Client: What surface of the target does this binder cover?

Consultant: A largely hydrophobic stretch of strands, bordered by a short helix and by loops bearing charged side chains. It belongs to a phosphatidylglycerol/phosphatidylinositol transfer protein from Rhizophagus.

Client: The target sequence is MKALASQHPTNFLYNHQSIDKLSGFRNCTDYDYPIKLNEFGFIPYPIVVGKWFFTKFTGVNEVAIQQGATITLSFSLGGKTSIKHLDFCSIIGCPFMAGNFNESVLNFLPSEANDPVNTNIIFDTKFEVIGPDQKYLMCIEGPLAIKF

The starting binder, a 68-residue minibinder, is RRINAKKFQLVFFLLLAAFFLGDDDPDVESFASAIDNDDDEIDDDEFERLVRRAERLLRRARRRYASR

Backbone model:
Amino acid sequence: MKALASQHPTNFLYNHQSIDKLSGFRNCTDYDYPIKLNEFGFIPYPIVVGKWFFTKFTGVNEVAIQQGATITLSFSLGGKTSIKHLDFCSIIGCPFMAGNFNESVLNFLPSEANDPVNTNIIFDTKFEVIGPDQKYLMCIEGPLAIKF
Amino acid sequence: RRINAKKFQLVFFLLLAAFFLGDDDPDVESFASAIDNDDDEIDDDEFERLVRRAERLLRRARRRYASR
Repeated sequence: MKALASQHPTNFLYNHQSIDKLSGFRNCTDYDYPIKLNEFGFIPYPIVVGKWFFTKFTGVNEVAIQQGATITLSFSLGGKTSIKHLDFCSIIGCPFMAGNFNESVLNFLPSEANDPVNTNIIFDTKFEVIGPDQKYLMCIEGPLAIKF
Repeated sequence: RRINAKKFQLVFFLLLAAFFLGDDDPDVESFASAIDNDDDEIDDDEFERLVRRAERLLRRARRRYASR
């Protein structure tokens, strides 16, 4: 059988049939970001307050990330946007080496006794990584569903 | 191995609280500073305190979202 040296990510574009490994997230633009995600998401999904979940991200990083990089997080709903800028290295760790990465981080969103139950909120969400040289290393956007 | 799991966990609380309460809410800013300015591992007691603070912020945020 001949190997198809396809530039088309045919298997990648077929993710609707093979379960969406990126959880509906896509690159913000067609720019060739150095961080190439293969998997990104939350397990289980949607995120349920009061229950544990994993944040999963796998892929290939082409450029080692050093001190001074930032991570920017954005939530948007109904035309309102909240943005936070955080130090990448403080959260992810640096140097973040070039090469393959496969990370799962155990997370928990707390519930409160008076929380309204069965409330499902889906945010338009963006995650950005910007190097110390101000170049974009990653920008992904997609839905983040949280069930209260 | 280098991911600060405790800080990573608190980031979701921060972002959610900031959305509902406002980016400039003093309690949101104080919580953000606790996450961002501490480059050492957060010990278990401090983490528990930060989680309880996040719970109060998120509860207030949820009430504000639901208050119509």

How should I read your answers?

Consultant: All structures and binding outcomes here are computed, and none is measured. Mutations are always in the binder, and each variant is compared with the template, the best design so far.

Client: True or false: V28Q with R63F makes a weaker binder.

Consultant: True, it is predicted to be far weaker, with no reliable pose. Binder V28 only grazes target K84, and R63 only grazes target N114, so these contacts don't explain the loss.

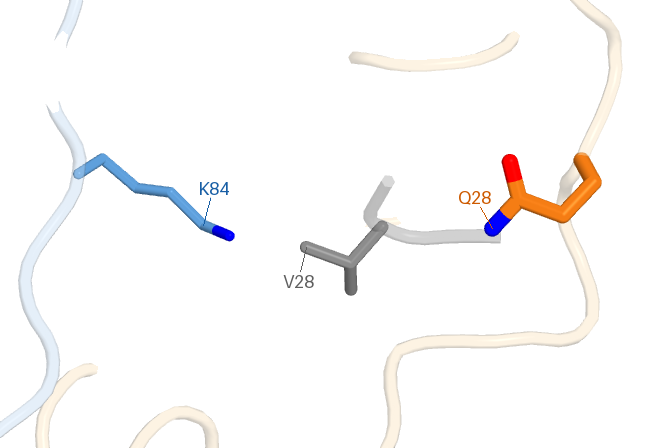
V28Q near target K84, overlaid on the template's pose, with the old side chain gray, the new orange and target residues blue. Here and below, any dashes link polar atoms that lie close in one sampled model; the discussion ignores those that don't recur across predictions.

Client: Does A5G with L16I do anything to binding at all?

Consultant: Not really, it is predicted to be neutral, so the template stays. Position 5 remains peripheral. Binder L16 rests against target F75, F123 and F148, while isoleucine meets L109, I146 and F148, apparently trading one hydrophobic fit for another.

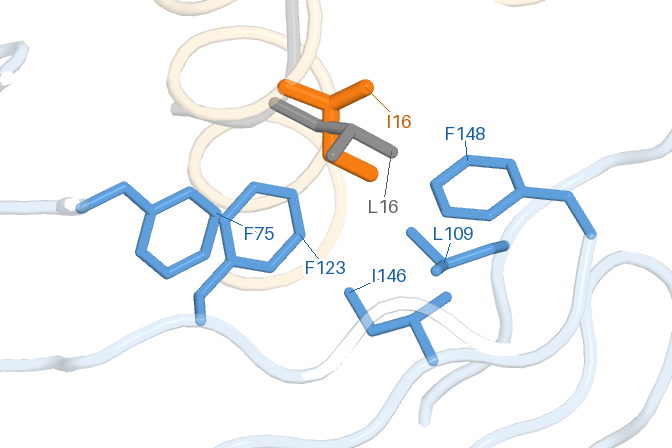
L16I with target F75, L109, F123, I146 and F148.

Client: Would the F19E, I35Y, L58V variant outcompete the template?

Consultant: No, it is expected to lose badly, and its placement is uncertain. Binder I35 and L58 hardly reach the target, but F19 nestles among target F75, L77 and F123. Burying a charge there is the likeliest problem, though the mutations aren't separated.

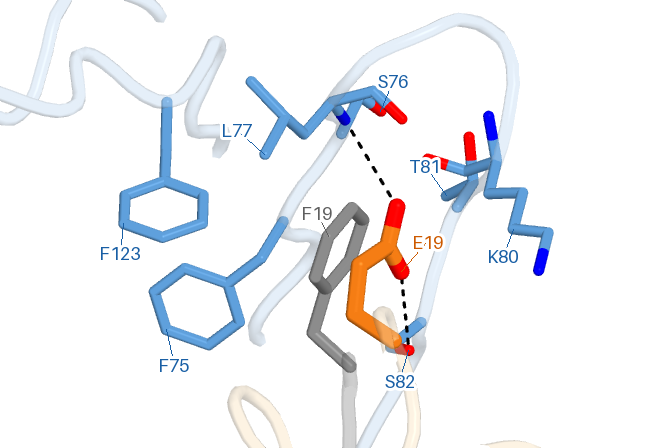
F19E with target F75, L77 and F123.

Client: What happens to binding with K7L, I35K and R62Y?

Consultant: It probably deteriorates sharply, and no convincing pose emerges. Binder K7 hydrogen-bonds to target S90, beside I35, and R62 forms a salt bridge with target D115. Leucine cannot make that hydrogen bond, nor tyrosine that bridge, so either might matter.

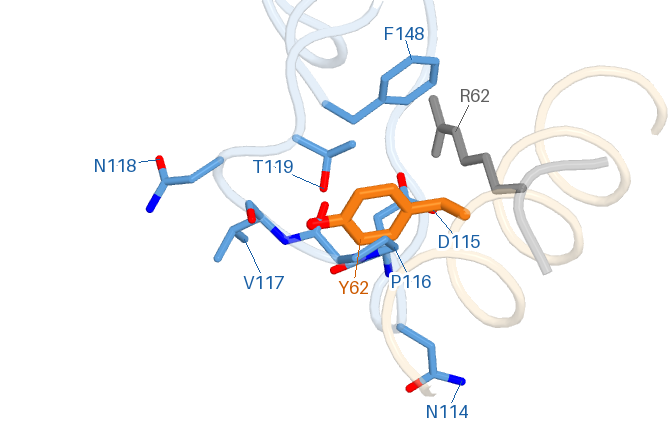
R62Y near target D115 and F148, overlaid on the template's pose.

Client: Quick sanity check on L14F with A32E: gain, loss, or wash?

Consultant: A predicted gain, and this becomes the template. Binder L14 touches target K84 and L86; phenylalanine keeps only K84, and position 32 has no lasting contact either way. The benefit may be indirect, since binder F20 and L58 now reach target F148, and V51 reaches target P110.

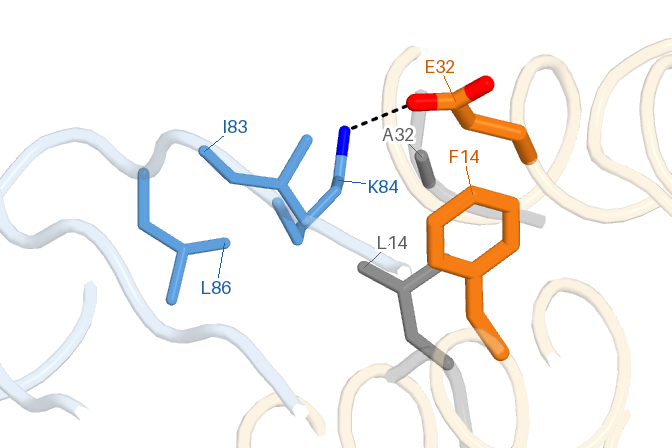
L14F and A32E with target I83, K84 and L86.

Client: Can you tell me whether F12M with L16A improves or worsens binding?

Consultant: It worsens it greatly in the prediction, leaving no dependable pose. On the first helix, binder F12 contacts target F53 and L109, and L16 contacts target F75, L109 and F123. Alanine could leave a hollow in this hydrophobic core, though methionine may share the blame.

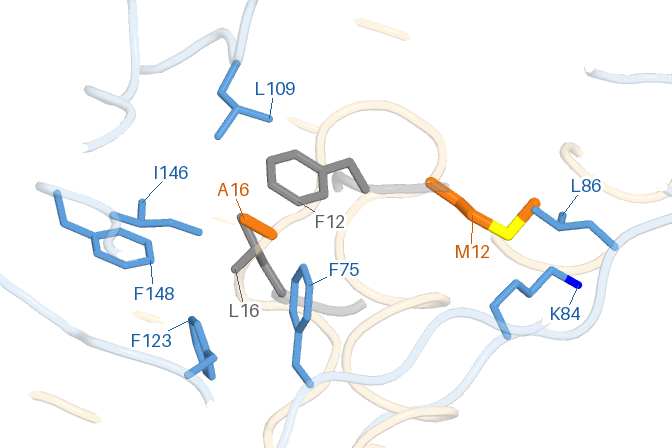
F12M and L16A near target F75, L109 and F123, overlaid on the template's pose.

Client: True or false: F12L, F13Y and R62K together weaken binding.

Consultant: False, predicted binding is far stronger, and all three enter the template. Binder L12 exchanges target F53 for F75 while keeping L109. Y13 retains the ring's packing and adds a hydrogen bond to the target F108 backbone. K62 keeps the bridge to target D115 and adds hydrogen bonds to N118 and the P116 and F148 backbones. Better-placed polar groups may help, but no mutation can take sole credit.

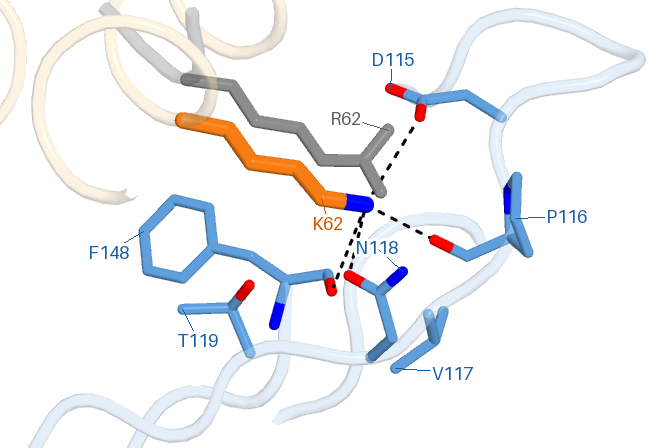
R62K with target D115, P116, N118 and F148.

Client: Does N37T with V51A do anything to binding?

Consultant: Yes, it weakens modelled binding greatly. Binder position 37 merely brushes target S90 either way. V51, on the third helix, leans on target P110, which alanine scarcely reaches. That lost packing may contribute, though it seems small for such a drop.

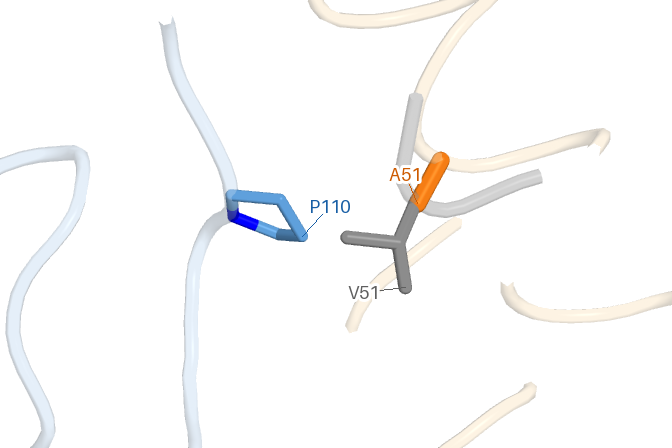
V51A with target P110.

Client: Would the A5D, R59K variant outcompete the template?

Consultant: Plausibly not; they are predicted to be evenly matched, and the template stays. Binder D5 only skims target V105. Lysine at 59 preserves arginine's salt bridge to target E112, suggesting that either positive side chain serves.

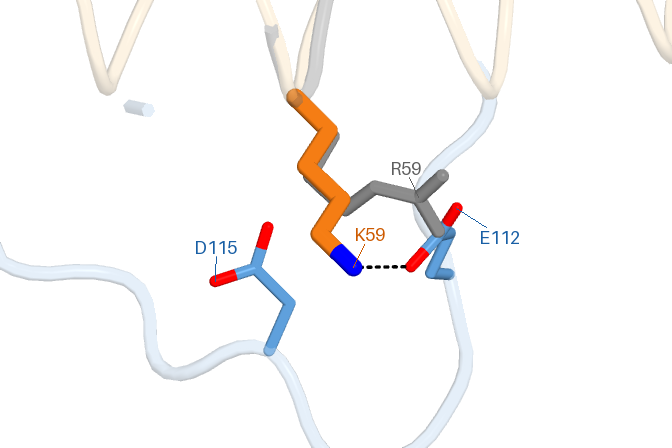
R59K with target E112 and D115.

Client: What happens when the binder carries F19L, D36E and K62T?

Consultant: Binding probably deteriorates. Binder L19 occupies the same pocket but loses the backbone hydrogen bond to target K80. E36 leaves target L86 and D87 to pair with K84. Short, uncharged T62 gives up the bridge to target D115 and bonds to E112 instead. The new contacts apparently don't repay the old.

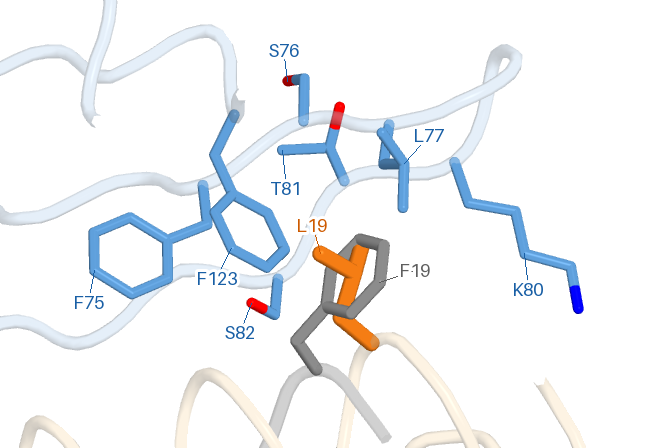
F19L with target F75, L77, K80 and F123.

Client: F14D with F19W: gain, loss, or wash?

Consultant: A large predicted loss. Binder D14 gains a salt bridge to target K84 but stops covering L86. W19 keeps the pocket contacts, yet binder Y13 loses its hold on target F108 and L109. Perhaps the bigger ring displaces the helix, or the charge poorly replaces hydrophobic cover.

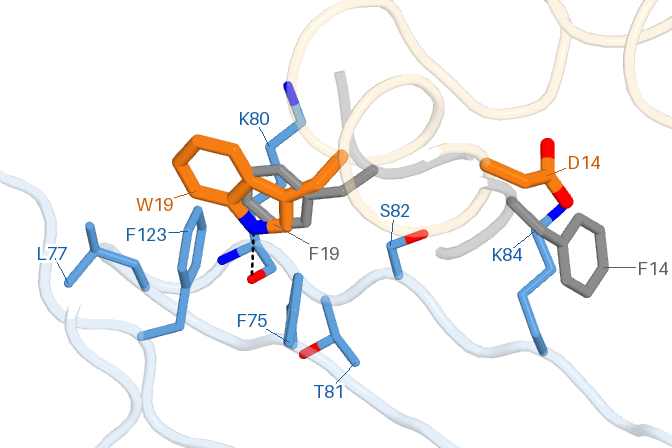
F19W and F14D with target F75, K80, K84 and F123.

Client: Does F14L with D36N improve or worsen binding?

Consultant: It worsens it, by the prediction. Binder L14 still meets target K84 and L86, and N36 keeps aspartate's contacts while adding a bond to the target H85 backbone. These local contacts don't explain the decline, but elsewhere binder D23 loses its bridge to target K84, and Y13 its bond to target F108.

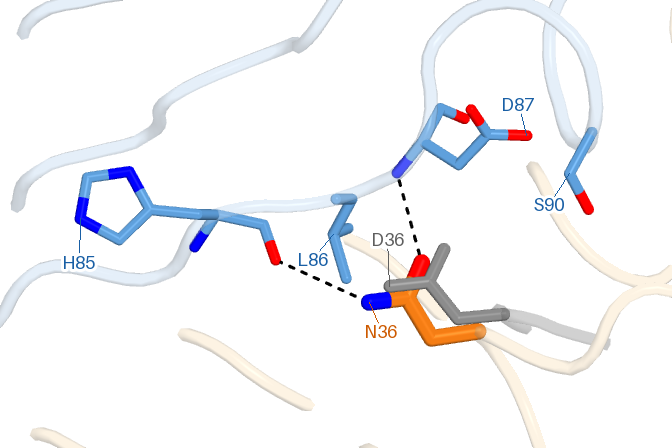
D36N with target H85, L86, D87 and S90.

Client: True or false: F20L with K62R makes a weaker binder.

Consultant: True, far weaker as modelled. Binder F20 lies against target I121, F123 and F148, and leucine loses that patch. R62 still touches target F148 but drops lysine's salt bridge and hydrogen bonds. Arginine bridges to target D115 in earlier designs, so the trouble may be fit in this setting.

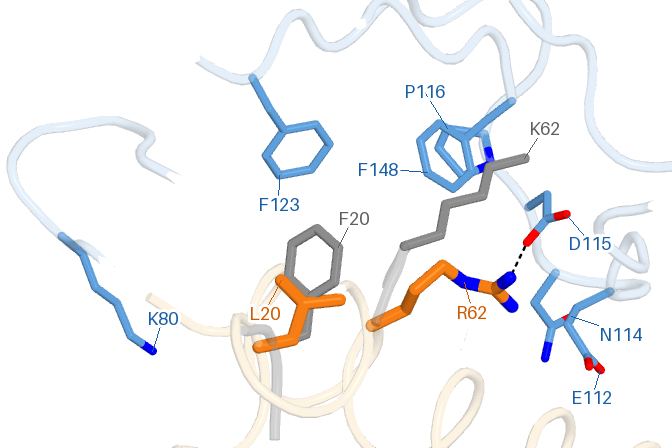
K62R and F20L with target D115, P116, F123 and F148.

Client: Do R1N, F14L and E55V together do anything to binding?

Consultant: Yes, they are predicted to weaken it. Binder N1 forfeits arginine's salt bridge to target E103, and V55 keeps target P110 but loses S111. L14 retains the same partners as phenylalanine. Both variants restoring that leucine fare worse, which hints at a preference for the ring without isolating it.

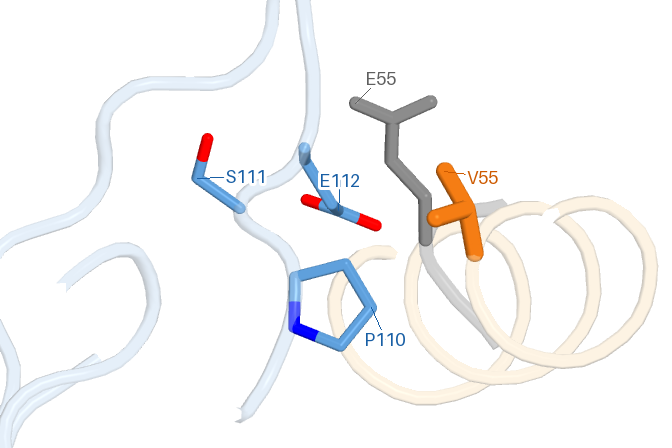
E55V with target P110, S111 and E112.

Client: Would the N4M, F19L, Y65V variant outcompete the template?

Consultant: No, it is expected to lose heavily, and the pose moves. Binder M4 turns to target V105, abandoning the backbone pairing with I91. L19 again lacks the bond to target K80, and V65 loses tyrosine's contacts with target L77, T119 and I121. Loosening both ends of the interface could explain the shift.

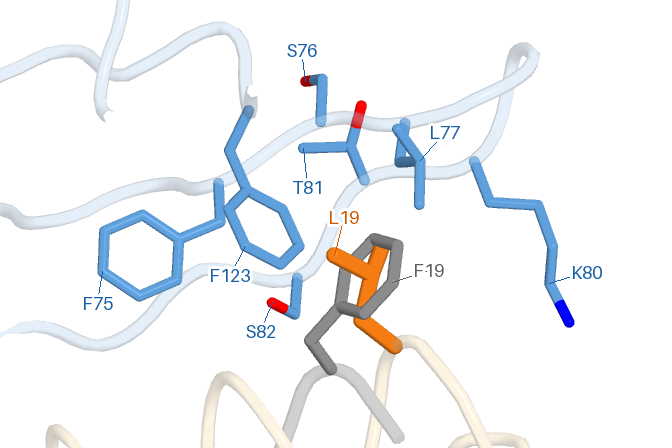
F19L with target F75, L77, K80 and F123.

Client: What happens to binding with L15I and D38G?

Consultant: It probably improves, and this becomes the template. Binder I15 keeps leucine's contacts with target L73 and F75 and adds S82 and K84. D38 has no stable partner, whereas G38 makes a backbone hydrogen bond to target S90. A snugger branched side chain and a more flexible loop could both contribute.

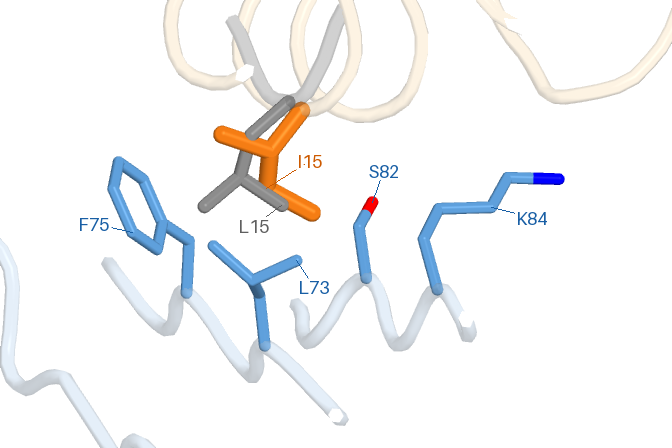
L15I with target L73, F75, S82 and K84.

Client: F8N with R59I: gain, loss, or wash?

Consultant: A predicted loss. Binder F8 fills a pocket of target T55, F57, I91, I92 and V105. Asparagine keeps only V105 and adds a hydrogen bond to N107, probably a poor exchange. I59 still touches target E112 but cannot form the salt bridge.

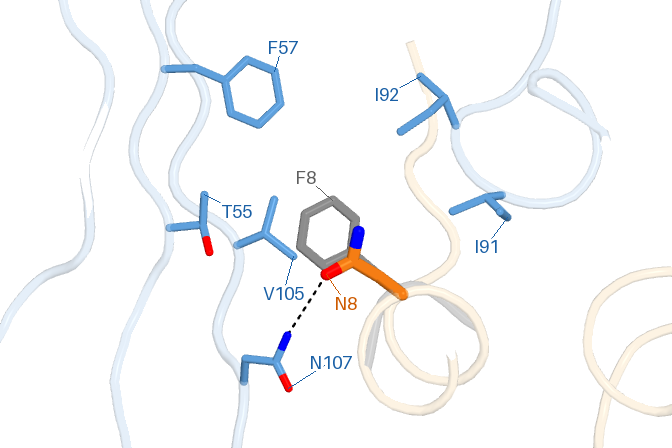
F8N with target T55, F57, I91, I92, V105 and N107.

Client: Can you tell me whether L12E with F19Y improves or worsens binding?

Consultant: It is predicted to worsen it greatly, with no trustworthy pose. Binder L12 sits against target F75 and L109, an unwelcoming place for a charge. Y19 would also bring a hydroxyl into the pocket by target L77 and F123. Either could be costly.

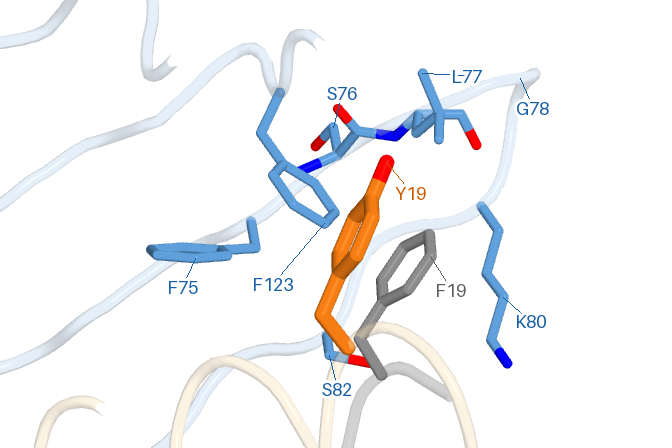
F19Y near target F75, L77 and F123, overlaid on the template's pose.

Client: True or false: F8Y with G38N weakens binding.

Consultant: True, greatly so in the prediction, and the pose is again uncertain. A hydroxyl on binder F8 may crowd the pocket by target F57 and I92, while asparagine may disfavor the loop shape that lets G38 bond to target S90.

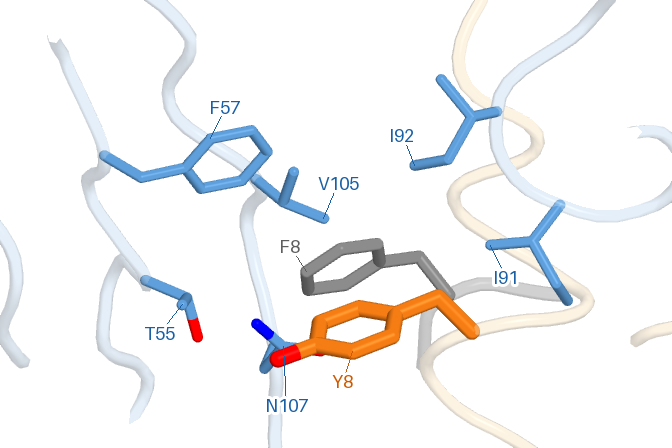
F8Y with target T55, F57, I91, I92, V105 and N107.

Client: Which design comes out best overall?

Consultant: The one carrying F12L, F13Y, L14F, L15I, A32E, D38G and R62K. It is predicted to bind far better than the start, with a confidently modelled interface.

Its sequence is RRINAKKFQLVLYFILAAFFLGDDDPDVESFESAIDNGDDEIDDDEFERLVRRAERLLRRAKRRYASR

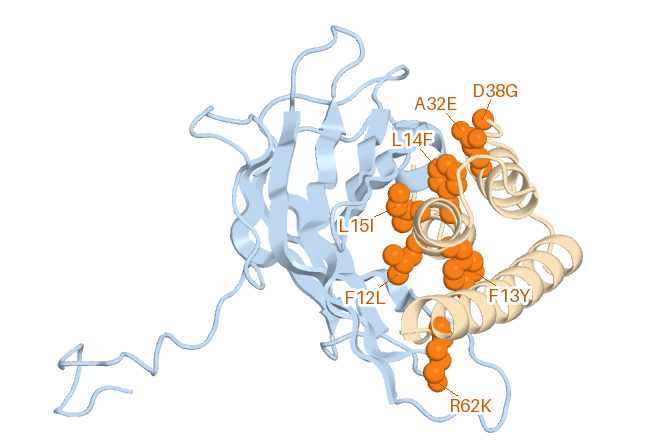
The final complex, with the target pale blue, the binder pale orange and side chains that differ from the start as orange spheres.

Client: So what does this target want from a binder?

Consultant: The predictions favor a hydrophobic first helix, with the caution that every variant combines mutations. On the binder, that means phenylalanine at 8 and 19 for the two pockets, aliphatic side chains at 12, 15 and 16 around target F75, and aromatic rings at 13, 14 and 20.

At the edges, they favor binder K62 facing target D115, a positive charge at 59 for target E112, and glycine at 38 beside target S90. Binder V51 and Y65 appear worth keeping for their packing on target P110 and L77, respectively.

They disfavor charges or added hydroxyls at binder positions 8, 12 and 19, and shrinking 16, 20, 51 or 65. A new salt bridge or hydrogen bond seems a poor bargain when it costs hydrophobic packing.